# Substitutions in a nanobody directed at PhnG

The target was PhnG, a protein of the phosphonate C-P lyase system from Alicyclobacillus.

Target sequence: MDTRQRTKILSEISLRELQPWMVQVKRMADIQVIKPPQMGLVMMRAKESVEQEVFNAGEVLVSECAVMVDGQLGYGVITEKDLERVHALAVLDAIFHANNSKWEALQKELDAWLLEQEGQQDESWRRDFAKIQRSLVNFDLLEEVDND

Starting nanobody (VHH) sequence: QVQLVESGGGLVQAGDSLRLSCAASGRNLSNSDAGWFRQALGKEREFVAVIEGRDGTTYYTDSVKGRFTISRDNAKNTVYLQMNSLKPEDTAVYYCARWGPEIDLGELYFYRSFYWGQGTQVTVSS

The two are predicted to dock like this:
């Protein structure tokens, strides 16, 4: 599972579900806060498909946090005001990128758990998509429309 | 392609000063968070200093407070670490990092990106 897929799954998981993992990490290492959990601004950057150039599309208010665990930097970001959850996400990000064999078993357990969560999220997403589908307009049938 | 290049390391004596530079290329990172980290021989990498991208708030590890200053020059896309009153305990490879969230507009979520330099050696003899 790559970092982007993992981040997507984690961004939809509640603090209550993350807490058992946090307890386990805290038993295994000290967590050093680098950037305290806080609200911040994120530059939205888009990459055009033709020549790979990135441009600024705007700014979004987020919760963010950075931590260090066993010399590994972790970073959490979410679009909600939820400072406890973003701290947990930063810690788990550090764990997933840790190269120390001490974390290997926890990484495997987390990956297995995230795959299960992805399956549940996919079912929820299919339900939400079906609701959206009922209100969608088929863009293949639309002509260009001027809004004067 | 983003590249971070550290410079300014070297061999100095205790009490001396050094200024490290971290120049970014390939992309303007003026709004990203930036930090300095160090790793002494046989030890884990540790946080030294961070400067926040938008508001410039700084954080320091306790052992360097009052001696080290992180700063930036957005026009040069460069982050600095001014190191004063150096001690033998400051001997390490110093790494620059820059990080921040990016958005995947196709799936409308944030993911993180980290960029690391290759490191510059600082050696403080007593």
């Amino acid at each position: 599972m790559d970092t982007r897929q993992r981040t997507k799954i984690l961004s939809e998981i509640s603090l209550r579900e993350l807490q058992p993992w946090m307890v386990q990490v805290k038993r295994m290492a000290d967590i050093q806060v680098i950037k305290p959990p806080q609200m911040g601004l994120v530059m939205m950057r888009a990459k055009e498909s033709v020549e790979q150039e990135v441009f600024n599309a705007g700014e979004v208010l987020v919760s963010e946090c950075a931590v260090m665990v066993d010399g590994q930097l972790g970073y959490g970001v979410i679009t909600e005001k939820d400072l406890e959850r973003v701290h947990a996400l930063a810690v788990l990000d550090a764990i997933f990128h840790a190269n120390n064999s001490k974390w290997e078993a926890l990484q495997k357990e987390l990956d297995a758990w995230l795959l299960e969560q992805e399956g549940q999220q996919d079912e929820s997403w299919r339900r939400d998509f079906a609701k959206i589908q009922r209100s969608l307009v088929n863009f293949d049938l639309l002509e260009e429309v001027d809004n004067d | 392609q983003v590249q971070l290049v550290e410079s300014g390391g070297g061999l100095v004596q205790a009490g001396d000063s050094l200024r490290l530079s971290c120049a970014a290329s390939g992309r303007n990172l003026s709004n990203s968070d930036a930090g300095w980290f160090r790793q002494a021989l046989g030890k884990e990498r540790e946080f030294v200093a961070v400067i926040e991208g938008r508001d410039g708030t700084t954080y320091y590890t306790d052992s360097v407070k009052g001696r080290f200053t992180i700063s930036r020059d957005n026009a040069k896309n460069t982050v600095y670490l001014q190191m004063n009153s150096l001690k033998p305990e400051d001997t390490a490879v110093y790494y620059c990092a820059r990080w921040g969230p990016e958005i995947d507009l196709g799936e409308l979520y944030f993911y993180r990106s980290f960029y690391w330099g290759q490191g510059t050696q600082v050696t403080v003899s007593s």

The site comprised a surface of target strands, including I34, K35, V42, L73, Y75 and V77, and helices bearing R4, K8, D93 and H97. The binder's CDR3 reached both regions, while CDR1, CDR2 and the framework lay mainly against the strands. Numbering is sequential along each chain and follows no antibody scheme.

None of these binders was made or assayed, and all structures and outcomes were computed.

## Trial 1: R54T/I103L

Binder R54, in CDR2, had no stable contact, and I103, in CDR3, rested on target M44. The R54T/I103L variant was predicted to bind on par with the starting design, which was retained. T54 grazed target L41, and L103 still met target M44, suggesting that either aliphatic side chain could serve there.

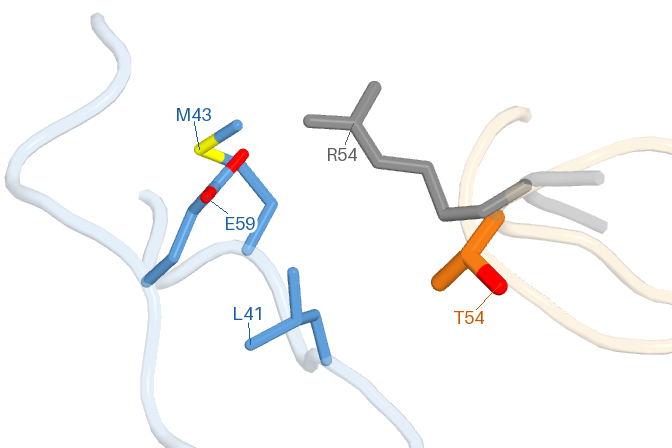
R54T near target L41, M43 and E59, with the old side chain gray, the new one orange and target residues blue. Each close-up shows one of several predicted models, with close polar atoms joined by dashes; the description keeps to bonds found in a majority of the models.

## Trial 2: E52Y

Binder E52, in CDR2, lay against target K35 and hydrogen-bonded to target Q38. The E52Y variant was expected to show stronger binding and became the best design so far. Y52 kept the lysine contact and exchanged the glutamine bond for one to the backbone of target I34. A strand backbone is less mobile than a side chain and may have offered a firmer anchor.

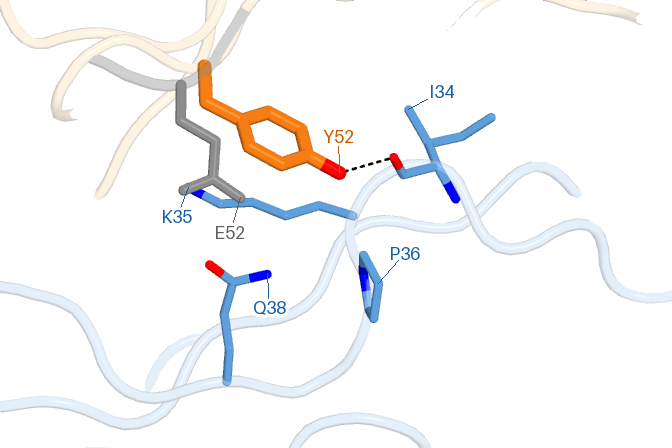
E52Y with target I34, K35, P36 and Q38.

## Trial 3: Y52F/F110R

Binder Y52 bonded to the target I34 backbone, and F110, in CDR3, covered target V42, V60, V62, V77 and T79. Once Y52F/F110R was made, the predicted interaction was severely undermined, and the pair was discarded. No reliable pose emerged. Removing the hydroxyl, placing a charge on a largely nonpolar patch, or both could have been responsible.

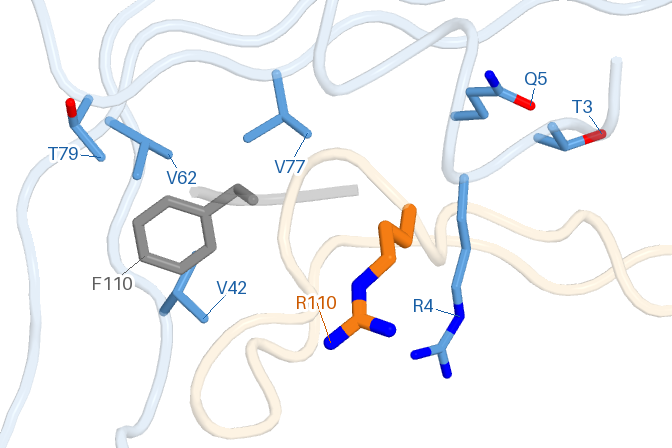
F110R laid onto the earlier design's pose, with target residues including V42, V62, V77 and T79.

## Trial 4: Y111F/F114Y

In CDR3, binder Y111 touched target R4 and T7, and F114 sat on target L73 and Y75. When modeled, Y111F/F114Y appeared to enhance binding, and both substitutions were carried forward.

F111 kept only target R4. Y114 retained the ring's contacts, reached target H97, and hydrogen-bonded to target D93 and the Y75 backbone. Binder R112 also traded its bond to target H97 for bonds to T7 and the Y75 backbone. The new hydroxyl plausibly helped by pairing with polar groups beside the ring, although neither substitution was tried alone.

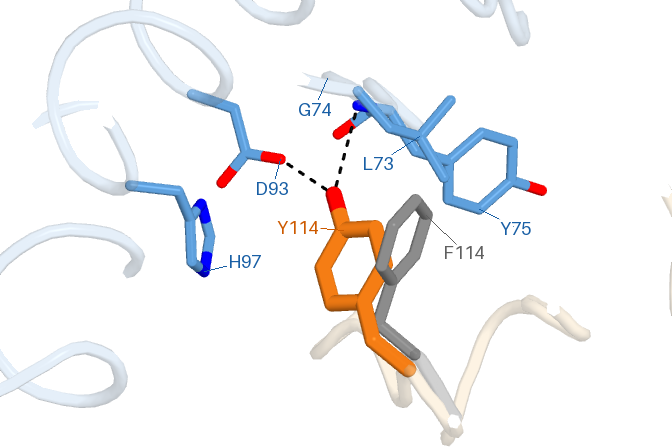
F114Y with target L73, G74, Y75, D93 and H97.

## Trial 5: D33E/V50P

Binder D33, in CDR1, formed a salt bridge with target K35 near target E64, and V50, in CDR2, touched target I34. In this binder, D33E/V50P sharply reduced predicted binding and was dropped. E33 kept the salt bridge, but P50 lost the isoleucine contact and the pose shifted. Proline may have distorted the binder's backbone, though the longer acid could also have contributed.

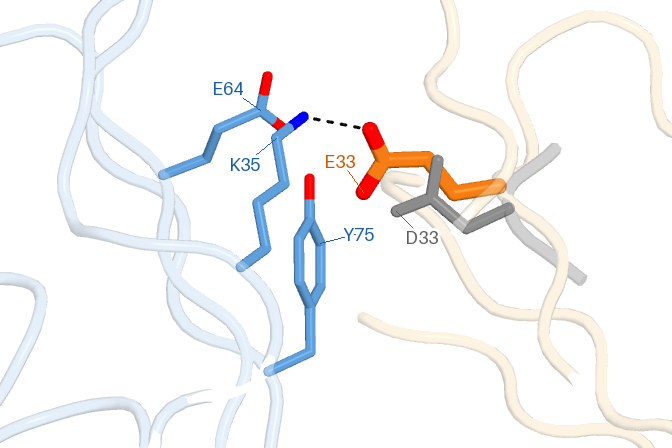
D33E with target K35, E64 and Y75.

## Trial 6: L108I

Binder L108, in CDR3, made no persistent target contact. The L108I variant was predicted to be about as tight as the best design so far and was not adopted. I108 only brushed target T79, consistent with a peripheral position.

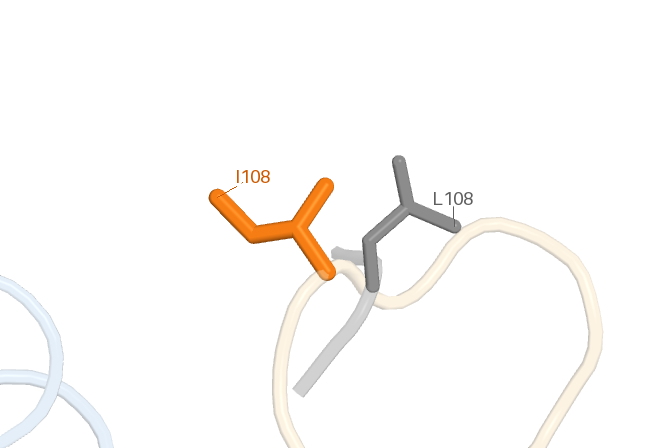
L108I, with no target residue close enough to be drawn.

## Trial 7: R54S/Y109E

In the best design so far, binder R54 touched target L41 and formed a salt bridge with target E59, while Y109, in CDR3, lay against target K8 and S11. The R54S/Y109E variant was expected to show comparable binding and was not kept. S54 and E109 made only glancing contact with target K35 and R4, respectively. The lost contacts may have mattered little, or been offset by adjustments such as binder W99 reaching target A66.

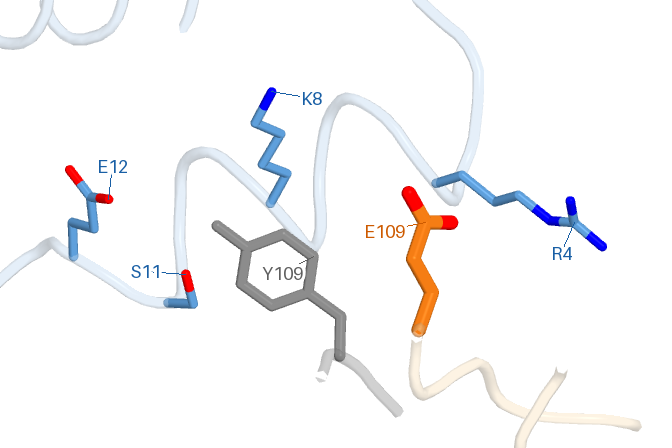
Y109E with target R4, K8, S11 and E12.

## Trial 8: R112K/Y114W

Binder R112 formed a salt bridge with target D93 and hydrogen-bonded to target T7 and the Y75 backbone. Binder Y114 bonded to the same aspartate and backbone. Once R112K/Y114W was made, the modeled interaction was weakened, and the pair was rejected.

K112 merely skimmed target T3. W114 kept the bond to target D93 but lost contact with target Y75. Lysine lacks arginine's broad hydrogen-bonding group and tryptophan is bulkier than tyrosine, so either could have disrupted this network.

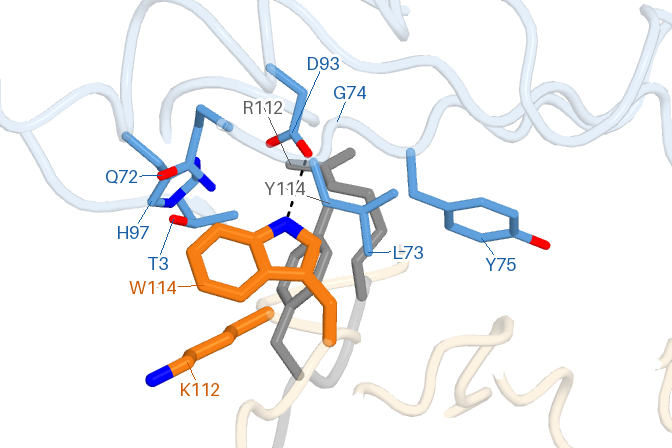
R112K/Y114W with target residues including T3, L73, Y75, D93 and H97.

## Trial 9: E107D/F111V

In CDR3, binder E107 formed a salt bridge with target K8, and F111 leaned on target R4. When modeled, E107D/F111V appeared to leave binding essentially unaffected and was not carried forward. D107 paired with target R4 instead, which V111 scarcely reached. This basic helix seemed to offer an acid alternative partners.

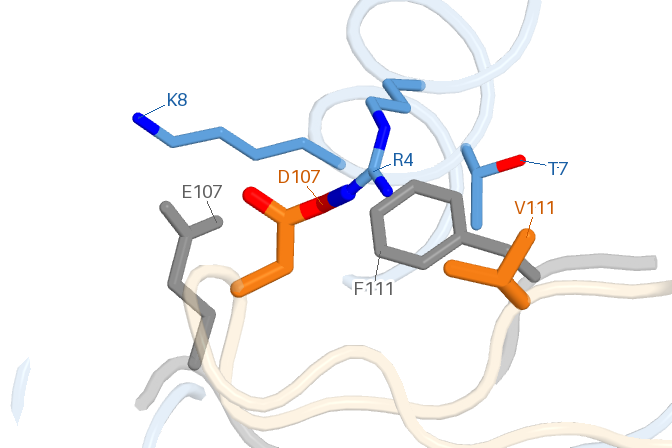
E107D/F111V with target R4, T7 and K8.

## Trial 10: V50F/Y59G

Binder V50 and Y59, both in CDR2, contacted target I34. In this binder, V50F/Y59G reduced predicted binding and was set aside. F50 still met the isoleucine, but G59 had no lasting contact. Loss of the tyrosine's surface, added flexibility from glycine or crowding by phenylalanine could each have contributed.

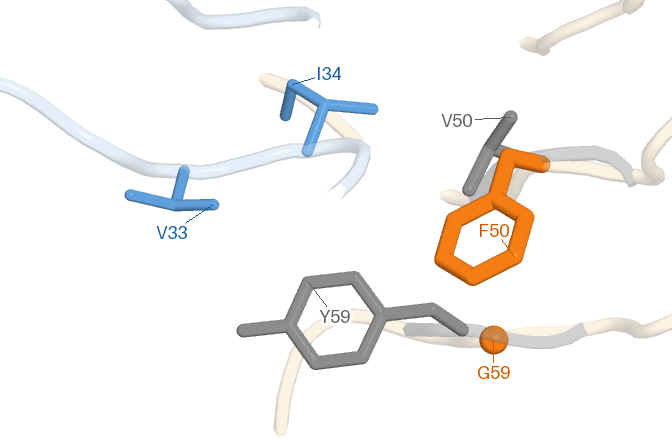
V50F/Y59G with target V33 and I34.

## Trial 11: P101Q

Binder P101, in CDR3, nestled against target V42, Y75 and V77. The P101Q variant was predicted to bind more loosely than the best design so far and was discarded. Q101 touched the same residues, so its contacts did not explain the result. Proline's rigid, nonpolar ring may have better suited both the loop and this hydrophobic surface.

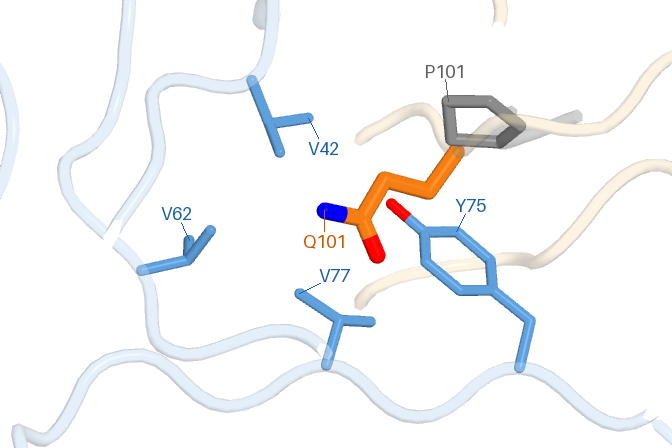
P101Q with target V42, V62, Y75 and V77.

## Trial 12: Y52W

Binder Y52 lay along target K35 and bonded to the target I34 backbone. The Y52W variant was expected to show much weaker binding and was rejected. W52 spread over target K35, P36 and Q38 without the backbone bond, suggesting that broader contact could not replace a well-placed polar group.

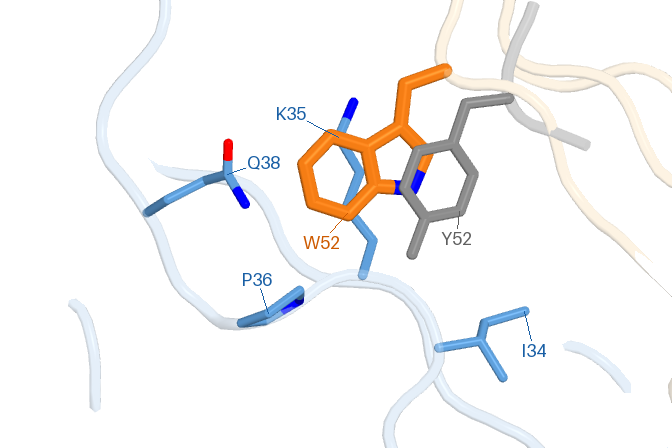
Y52W with target I34, K35, P36 and Q38.

## Trial 13: Y52F

This substitution removed only the hydroxyl of binder Y52, the residue bonded to the target I34 backbone. Once Y52F was made, the predicted interaction was greatly weakened, and tyrosine was retained. F52 still touched target K35 but lacked the hydrogen bond, the likeliest cause of the loss. Y52F could therefore have accounted for the drop in trial 3, leaving the effect of F110R unresolved.

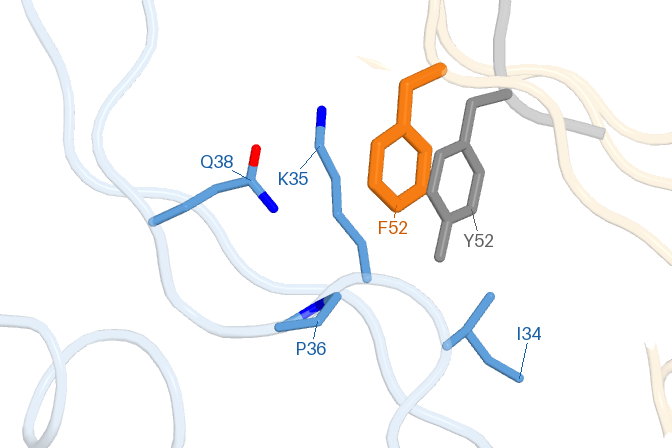
Y52F with target I34, K35, P36 and Q38.

## Trial 14: L105I

Binder L105, in CDR3, touched target M44. When modeled, L105I appeared to leave binding about the same and was not adopted. I105 made no stable contact, implying that the methionine contact at this position added little.

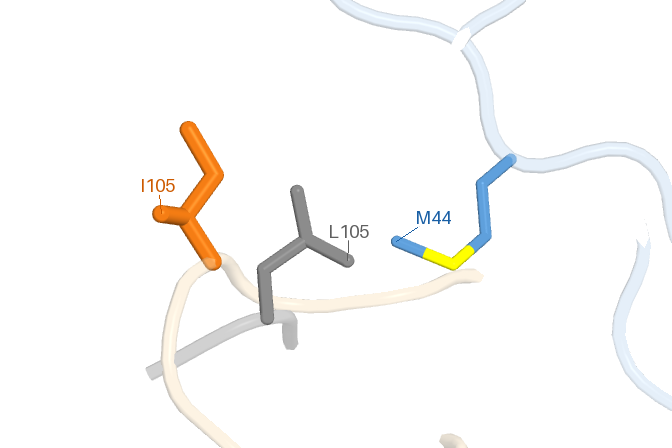
L105I with target M44.

## Trial 15: Y52D/F111L

Binder Y52 engaged target K35 and the I34 backbone, and F111 rested on target R4. In this binder, Y52D/F111L boosted predicted binding, and both substitutions were kept.

D52 gave up the backbone bond and formed a salt bridge with target K35, despite the like charge of target E64 nearby. L111 contacted target R4 and T7. Binder R54 gained a bond to the target L41 backbone, and binder Y59 touched target P36 and bonded to Q38. Charge pairing and a resettled CDR2 may have outweighed the lost bond, but the leucine's share could not be separated.

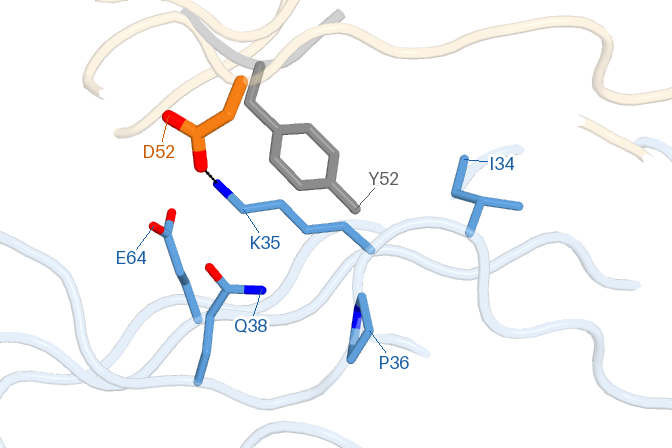
Y52D with target I34, K35, P36, Q38 and E64.

## The E52D/Y111L/F114Y design

The best design overall carried E52D/Y111L/F114Y relative to the start. It was predicted to bind far better than the starting nanobody, and its interface was modeled with confidence.

Final sequence: QVQLVESGGGLVQAGDSLRLSCAASGRNLSNSDAGWFRQALGKEREFVAVIDGRDGTTYYTDSVKGRFTISRDNAKNTVYLQMNSLKPEDTAVYYCARWGPEIDLGELYFLRSYYWGQGTQVTVSS

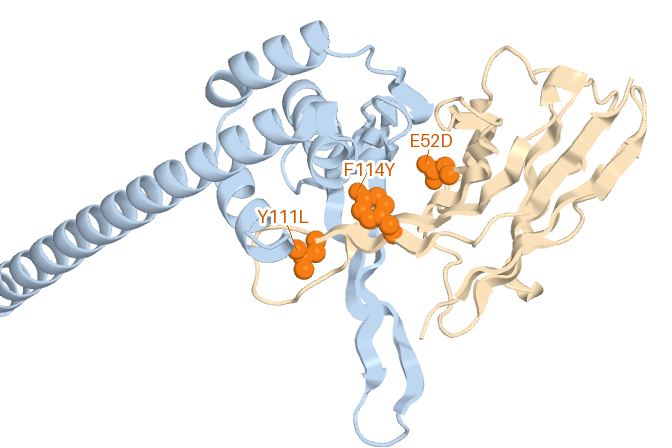
The whole final complex, with the target pale blue, the binder pale orange and the side chains that differ from the start as orange spheres.

## What the predictions favored

On the target's strands, the favored designs used nonpolar side chains. Binder W99, P101 and F110 covered the surface around target V42, Y75 and V77, while framework F37, F47 and W116 met target I34, M68 and L73. Of these binder residues, only P101 was varied alone, and proline was preferred to glutamine.

The predictions also favored specific polar anchors. Arginine at binder position 112 and tyrosine at 114 linked target D93 and the Y75 backbone. Position 52 did best with tyrosine bonding to the target I34 backbone or, alongside binder L111, aspartate pairing with target K35. Binder positions 54, 103, 105, 107, 108, 109 and 111 appeared more tolerant of the substitutions tried.

The clearest choices to avoid were phenylalanine and tryptophan at binder position 52. The predictions also disfavored D33E/V50P, V50F/Y59G and R112K/Y114W as pairs, which argued for preserving both the packing around target I34 and the hydrogen-bond network around target Y75 and D93.